# Shaping a minibinder against a PIN-domain protein

The target is a predicted PIN-domain nuclease from Bacteroidota, possibly part of a toxin-antitoxin system. Its site combines a helix, acidic at one end and hydrophobic in the middle, with a neighbouring loop and strand.

Target sequence: MILADENIHTHIVQFLRENGFEVVSITELNKGIKDEEVIQWALKNDYFLLTEDKDFGEWVFAHHVKDLSVLFLRYAFYEYEEIAEALVILLKSTQLKKPVFATLTPKKIRVRQL

Starting binder, 73 residues: QSEIFRLLARMFRRYGKSGNAQLVANAAEIPLANGSLSEEELAELRRLFPDVDWDQIEADAAEERARRRRRQQ

Computed backbone of the complex, before any changes:
Amino acid sequence: MILADENIHTHIVQFLRENGFEVVSITELNKGIKDEEVIQWALKNDYFLLTEDKDFGEWVFAHHVKDLSVLFLRYAFYEYEEIAEALVILLKSTQLKKPVFATLTPKKIRVRQL
Amino acid sequence: QSEIFRLLARMFRRYGKSGNAQLVANAAEIPLANGSLSEEELAELRRLFPDVDWDQIEADAAEERARRRRRQQ
């Protein structure tokens, strides 16, 4: 199950669902949720946190929230379709054992076991 | 034809000549490194998209496999 952070492009959420992934979208449910609350929600439910906010990397690595699994996206706004397809390919071609920190950027796609 | 093959073929068709070609190449690297594409499927992708630098993609996938082996030591 994937928890999509507030600013995740609607196309990415829809494409994940079309490809068989269960997605809870913060945009669809609640607005203005603080990072700490997003983290606790993802931890409580054992979600992958899908986000474009680099601050969640700081939570995991600098603040030692190492039970949090993160799918981190960094892309130019006009690349939202491409990044959605790359994400689905990653999720279907890789057995991601939680906790994991995956980074998807135009230059590199990396999976870091935590 | 696997689901991964179909997804990659679609991605190269739609975005391989426009948008971010490097992102498309990176997406292909993942299943190559993981063994999620057969040699036959890879050969078909090479035939369908001959302008793609498959040698570089395969080299990057081999490097990623080597990196994973070093982490397991």

The binder initially lays its first helix against target residues Glu82 to Ser93, while its second also reaches Pro106 to Ile109. All structures and outcomes here are computed, not measured.

## Candidate 1: Leu42 to Ala

Leu42 to Ala looks neutral for predicted binding. Neither side chain makes steady target contact from this position in the binder's third helix. The starting design stays.

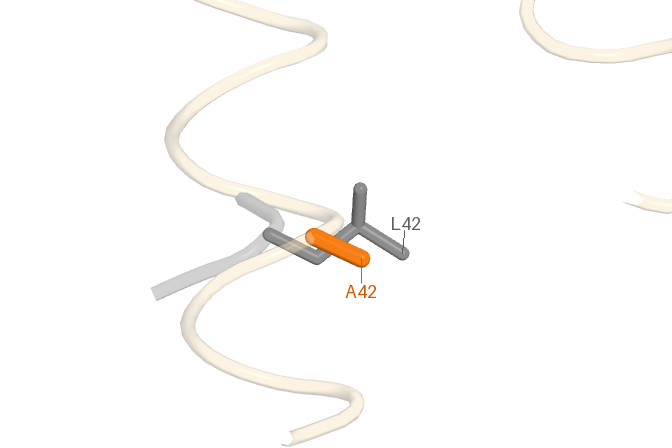
Leu42 to Ala, with no target residue near enough to draw; close-ups show old side chains gray, new ones orange and target residues blue. Dashes in these pictures mark polar contacts in a single prediction; the description keeps to bonds found in a majority of the models.

## Candidate 2: Arg10 to Lys, Arg71 to Tyr

Following these mutations, the binder is predicted to bind more weakly. Arg10, in the first helix, forms a salt bridge with target Glu85, which the shorter lysine only grazes. Position 71 has no steady contact either way, so the lost bridge is a plausible, though unisolated, cause.

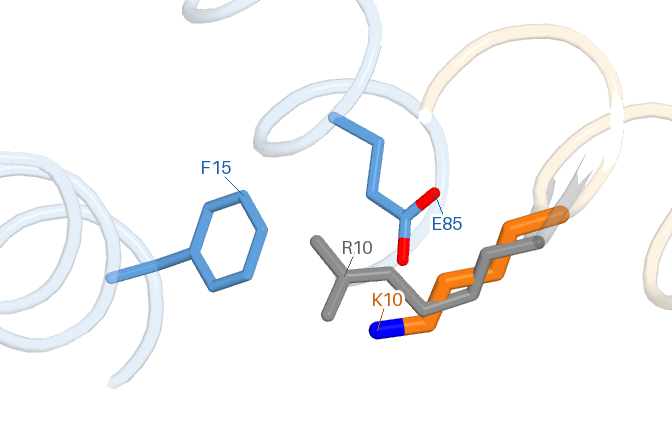
Arg10 to Lys beside target Phe15 and Glu85.

## Candidate 3: Asn26 to Ser

With Asn26 to Ser, predicted binding falls below the best design so far. This second-helix asparagine hydrogen-bonds to the target backbone at Pro106 and Lys107. Serine bonds to the Ile109 backbone instead and rests against Lys108. Binder Gln22 gains contact with target Lys107, while binder Asn20 leaves target Glu79, apparently a poor exchange overall.

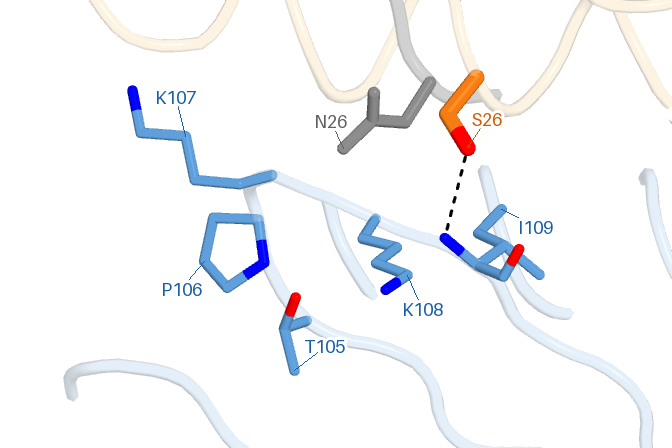
Asn26 to Ser along target Thr105 to Ile109.

## Candidate 4: Ile4 to Val, Tyr15 to Met, Arg71 to Lys

This set underperforms badly in prediction, yielding no reliable pose. Ile4 had packed against target Lys92 and Ser93, and Tyr15 against Glu82. Trimming both ends of the first helix's contact face may be responsible, but the mutations cannot be separated.

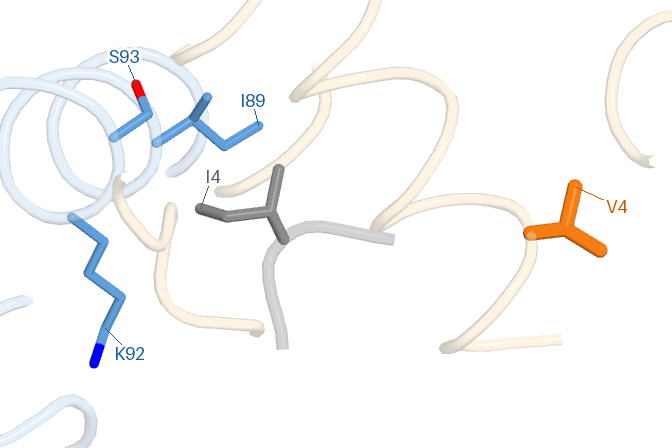
Ile4 to Val, overlaid on the earlier pose, near target Ile89, Lys92 and Ser93.

## Candidate 5: Leu8 to Ala

Predicted affinity drops sharply after Leu8 to Ala, and the binder cannot be placed with confidence. Leu8 lies against target Ile89. Alanine may remove that hydrophobic cover, or loosen the packing between the binder's own helices.

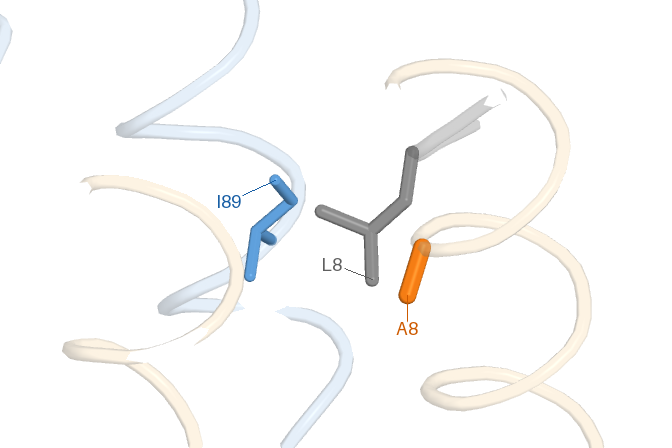
Leu8 to Ala beside target Ile89.

## Candidate 6: Met11 to Tyr, Leu23 to Phe

This pair seems very damaging to predicted binding, leaving the pose uncertain. Met11 fits against target Glu85, Ala86 and Ile89, and Leu23 against Glu82, Ile83 and Pro106. Rigid aromatic rings may be too bulky for either or both spots.

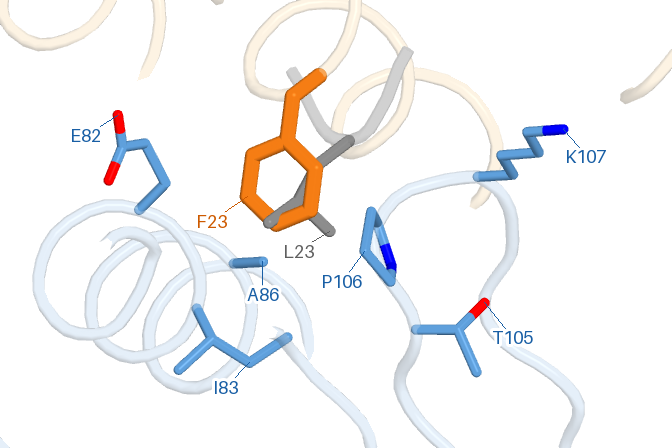
Leu23 to Phe among target Glu82, Ile83, Ala86 and Pro106.

## Candidate 7: Leu7 to Phe, Arg10 to Asp, Asn34 to Arg

Following these mutations, modelled binding is far weaker, with no dependable placement. Leu7 had touched target Ile89, and Asn34 had hydrogen-bonded to Thr94 and the Ser93 backbone. Aspartate also replaces the partner of target Glu85 with a like charge. Any of these could contribute.

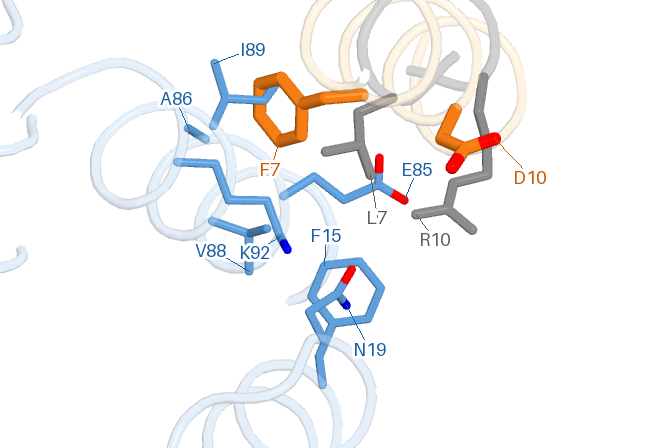
Leu7 to Phe and Arg10 to Asp, overlaid on the earlier pose, near target Glu85, Ile89 and Lys92.

## Candidate 8: Gln22 to Gly

With Gln22 to Gly, predicted binding deteriorates. Both residues merely brush target Pro106, and binder Leu23 actually gains contact with target Ala86, so the contacts do not explain the loss. Glycine's tendency to destabilize helices might.

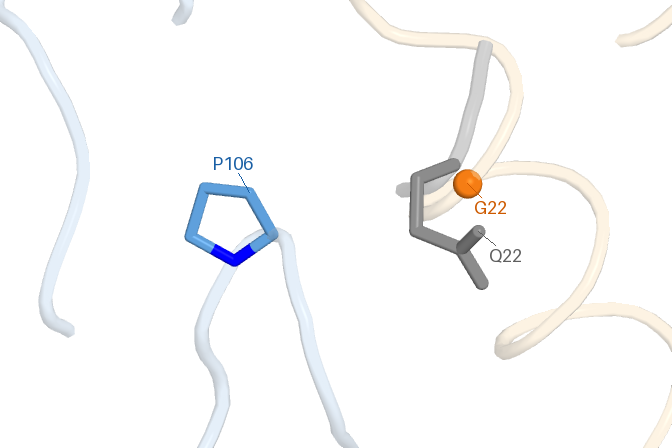
Gln22 to Gly beside target Pro106.

## Candidate 9: Leu23 to Ile, Ala27 to Tyr, Pro31 to Gly

This set falls far short of the best design so far in prediction, without a convincing pose. All three positions face the target from the second helix. Tyrosine could crowd target Ala86, isoleucine reshapes the contact near Ile83, and glycine removes the ring that met Ile89 and Ser93.

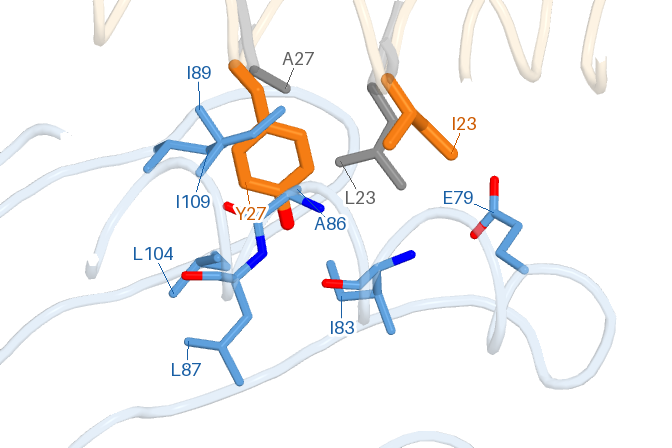
Ala27 to Tyr and Leu23 to Ile, overlaid on the earlier pose, near target Ile83, Ala86, Ile89 and Ile109.

## Candidate 10: Glu3 to Asp, Asn34 to Ile

Expected affinity is greatly reduced after this pair, and no trustworthy complex emerges. Aspartate may be too short to keep Glu3's salt bridge with target Lys92, while isoleucine's side chain cannot reproduce Asn34's hydrogen bonds.

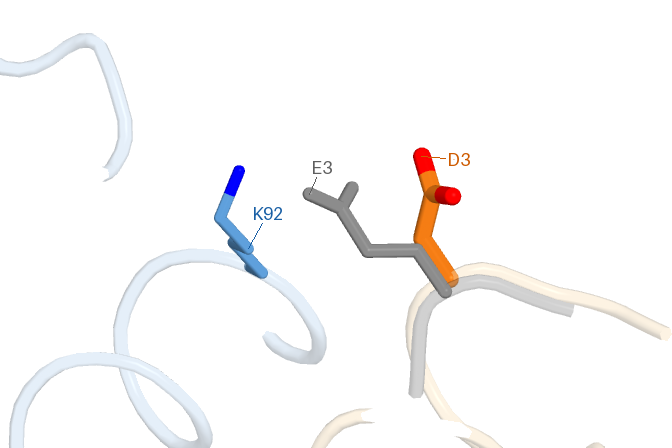
Glu3 to Asp, overlaid on the earlier pose, beside target Lys92.

## Candidate 11: Asn20 to Ser

Asn20 to Ser seems to help predicted binding. In the loop between the first two helices, asparagine simply leans on target Glu79. Serine hydrogen-bonds to Glu79 and Glu82 and packs against the latter, suggesting that a small hydroxyl suits this acidic corner. This becomes the best design so far.

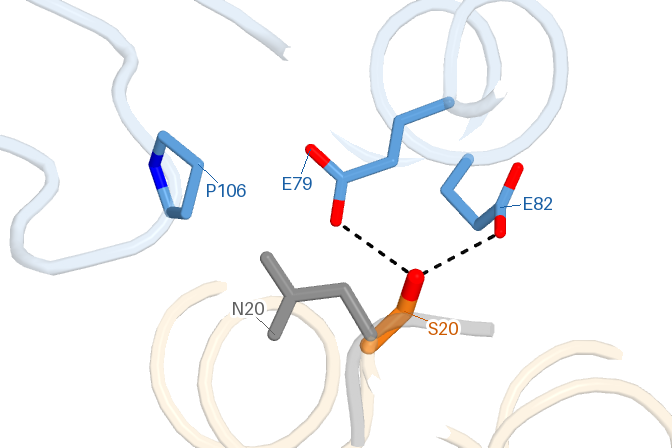
Asn20 to Ser near target Glu79, Glu82 and Pro106.

## Candidate 12: Gln22 to Gly, Asn26 to Ser

Following this pair, the binder is predicted to bind more strongly. Ser26 again trades the bonds to target Pro106 and Lys107 for one to the Ile109 backbone, while Gly22 skims Pro106 to Lys108. Binder Leu23 gains a backbone-to-backbone hydrogen bond with target Pro106 and takes over contact with Ala86 from binder Ala27. Binder Met11 exchanges target Ile89 for Glu82.

Each mutation hurt alone, before Ser20 was present. Together they may let the second helix settle closer to the strand, though Ser20 could also matter. Both are carried forward.

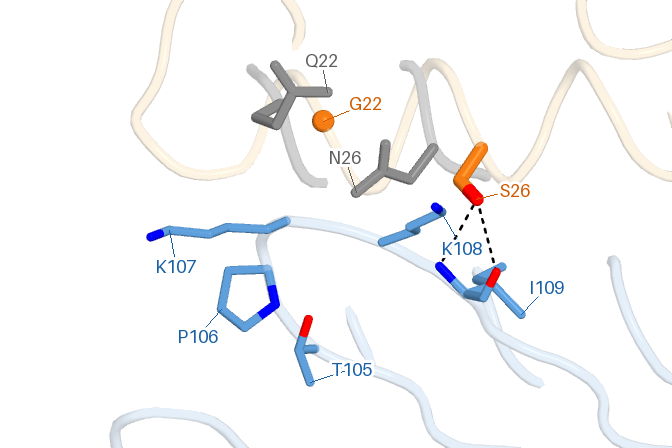
Asn26 to Ser and Gln22 to Gly along target Thr105 to Ile109.

## Candidate 13: Ala27 to Leu, Glu29 to Arg, Pro31 to Leu

With these mutations, predicted binding improves over the best design so far. Where Ala27 touched only target Ile89, leucine spans Ala86, Ile89 and Ile109, plausibly filling the hydrophobic space between helix and strand. Arg29 hydrogen-bonds to the target's Ile109 backbone, where glutamate had no steady contact. Leu31 keeps target Ile89, loses Ser93 and should suit a helix better than proline.

In the binder's first helix, Met11 regains target Ile89 and Tyr15 hydrogen-bonds to Glu85, while Leu8 loses its contact and Arg10 its salt bridge. No single mutation can take the credit, and all three are kept.

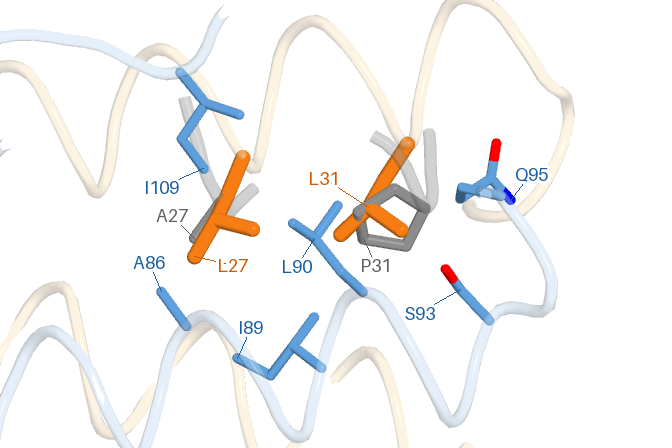
Ala27 to Leu and Pro31 to Leu against target Ala86, Ile89, Leu90, Ser93 and Ile109.

## Candidate 14: Leu27 to Met

Leu27 to Met roughly matches the best design so far in prediction. Methionine preserves leucine's contacts and adds target Leu90, so either flexible hydrophobe appears to fit. Leucine stays.

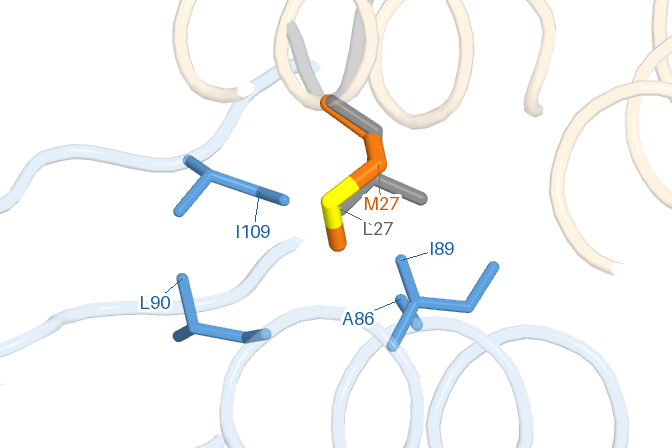
Leu27 to Met among target Ala86, Ile89, Leu90 and Ile109.

## Candidate 15: Leu7 to Gly

Predicted affinity is essentially unchanged after Leu7 to Gly. Leucine lies against target Ile89 and Lys92, whereas glycine scarcely reaches Ile89. Perhaps binder Met11, Leu27 and Leu31 already cover that residue well enough. The mutation is not kept.

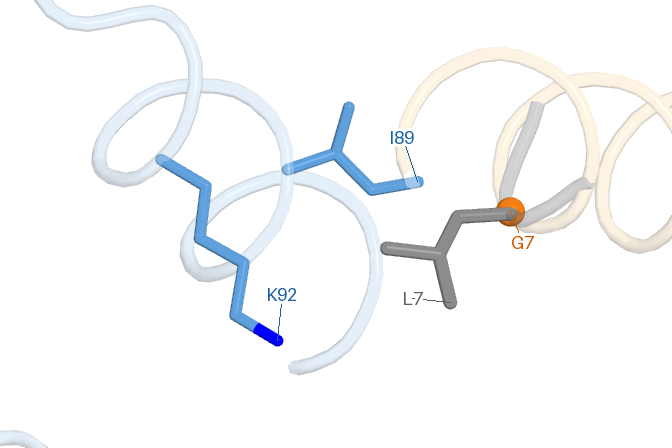
Leu7 to Gly beside target Ile89 and Lys92.

## Candidate 16: Leu7 to Ala, Leu23 to Lys, Ile30 to Phe

This set seems to hurt predicted binding severely, and the pose becomes unreliable. Since position 7 tolerates glycine, suspicion falls on the others. Lysine puts a charge where Leu23 nestles among target Ile83, Ala86, Pro106 and Ile109, and phenylalanine may overfill Ile30's place against Leu90 and Ile109.

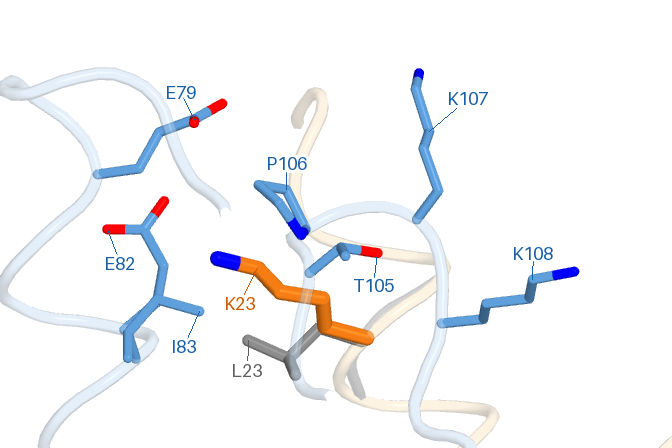
Leu23 to Lys, overlaid on the earlier pose, near target Glu82, Ile83 and Pro106.

## Candidate 17: Ile4 to Lys, Ser20 to Leu, Leu23 to Met

Following these mutations, the binder is modelled to bind far more weakly, in a shifted pose. Lys4 keeps target Lys92 but loses Ser93, and Leu20 forfeits serine's hydrogen bond to Glu82. Met23 moves from target Glu82 and Ile83 toward Ile89, and its backbone bond passes from Pro106 to Lys107. Binder Arg10 recovers its salt bridge, but Glu3 loses its own and Met11 leaves target Glu82 and Glu85. Losing hold of the acidic corner may explain the slide.

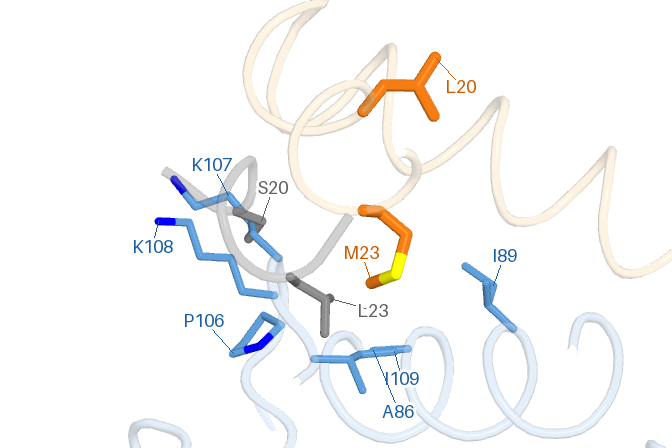
Leu23 to Met and Ser20 to Leu, with the old binder overlaid on the new pose, near target Ala86, Ile89 and Pro106 to Ile109.

## Candidate 18: Ile4 to Phe

With Ile4 to Phe, predicted binding holds steady. The ring meets the same target residues, Lys92 and Ser93, suggesting spare room at this edge. Binder Arg68 gains a hydrogen bond to target Gln95, while binder Met11 loses target Glu82. Isoleucine stays.

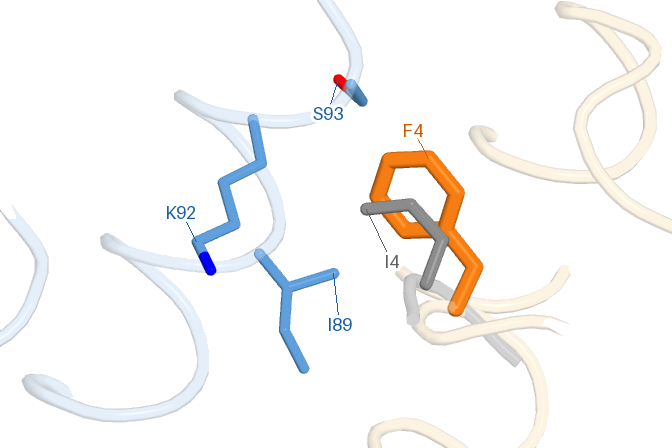
Ile4 to Phe near target Ile89, Lys92 and Ser93.

## Candidate 19: Arg14 to Ile, Leu23 to Val, Arg71 to Leu

This set underperforms the best design so far in prediction. Ile14 loses the salt bridge to target Glu85, although binder Arg10 steps in, and Leu71 drops arginine's contact with target Gln113. The shorter Val23 retains its backbone bond but touches target Thr105 instead of Ile83, and binder Ser20 detaches from target Glu82. These losses may add up.

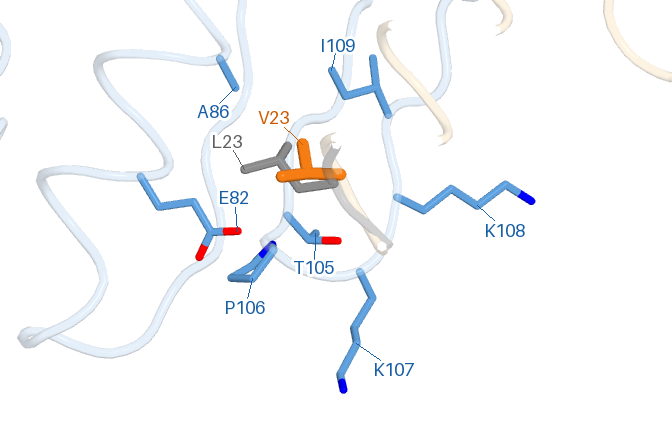
Leu23 to Val among target Glu82, Ala86 and Thr105 to Ile109.

## The overall best design

Candidate 13 is the overall best, with a confidently modelled interface and far better predicted binding than the start. It carries Asn20 to Ser, Gln22 to Gly, Asn26 to Ser, Ala27 to Leu, Glu29 to Arg and Pro31 to Leu.

Final sequence: QSEIFRLLARMFRRYGKSGSAGLVASLARILLANGSLSEEELAELRRLFPDVDWDQIEADAAEERARRRRRQQ

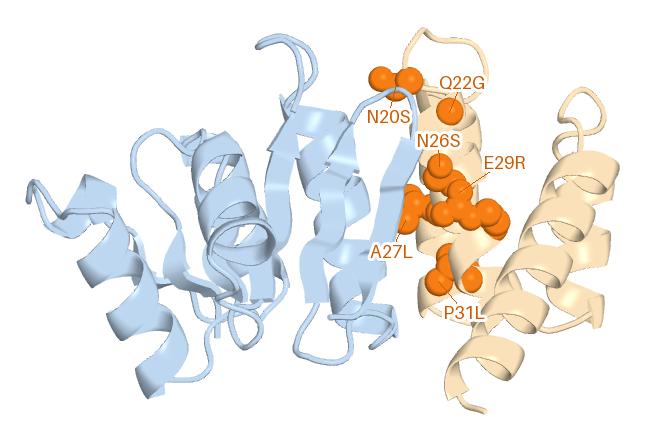
The final complex, with the target pale blue, the binder pale orange and the changed side chains as orange spheres.

## What this target wants

The predictions favor an aliphatic core, with binder Met11, Leu23, Leu27, Ile30 and Leu31 covering target Ile83, Ala86, Ile89, Leu90 and Ile109. Position 27 also accepts methionine, while every candidate replacing Leu23 fares worse, though always alongside other mutations.

Around that core, they favor hydrogen-bond donors and complementary charges: binder Ser20 at target Glu82, Arg14 and Tyr15 at Glu85, and Glu3 at Lys92. The target's loop and strand offer backbone partners for binder Leu23, Ser26 and Arg29, with Gly22 and Ser26 favored as a pair in the presence of Ser20.

Binder positions 4, 7 and 42 each tolerate some change. The predictions argue against shrinking Leu8 to alanine and, less certainly, against stripping polar partners from the target's glutamates or putting aromatic rings or charges into the core.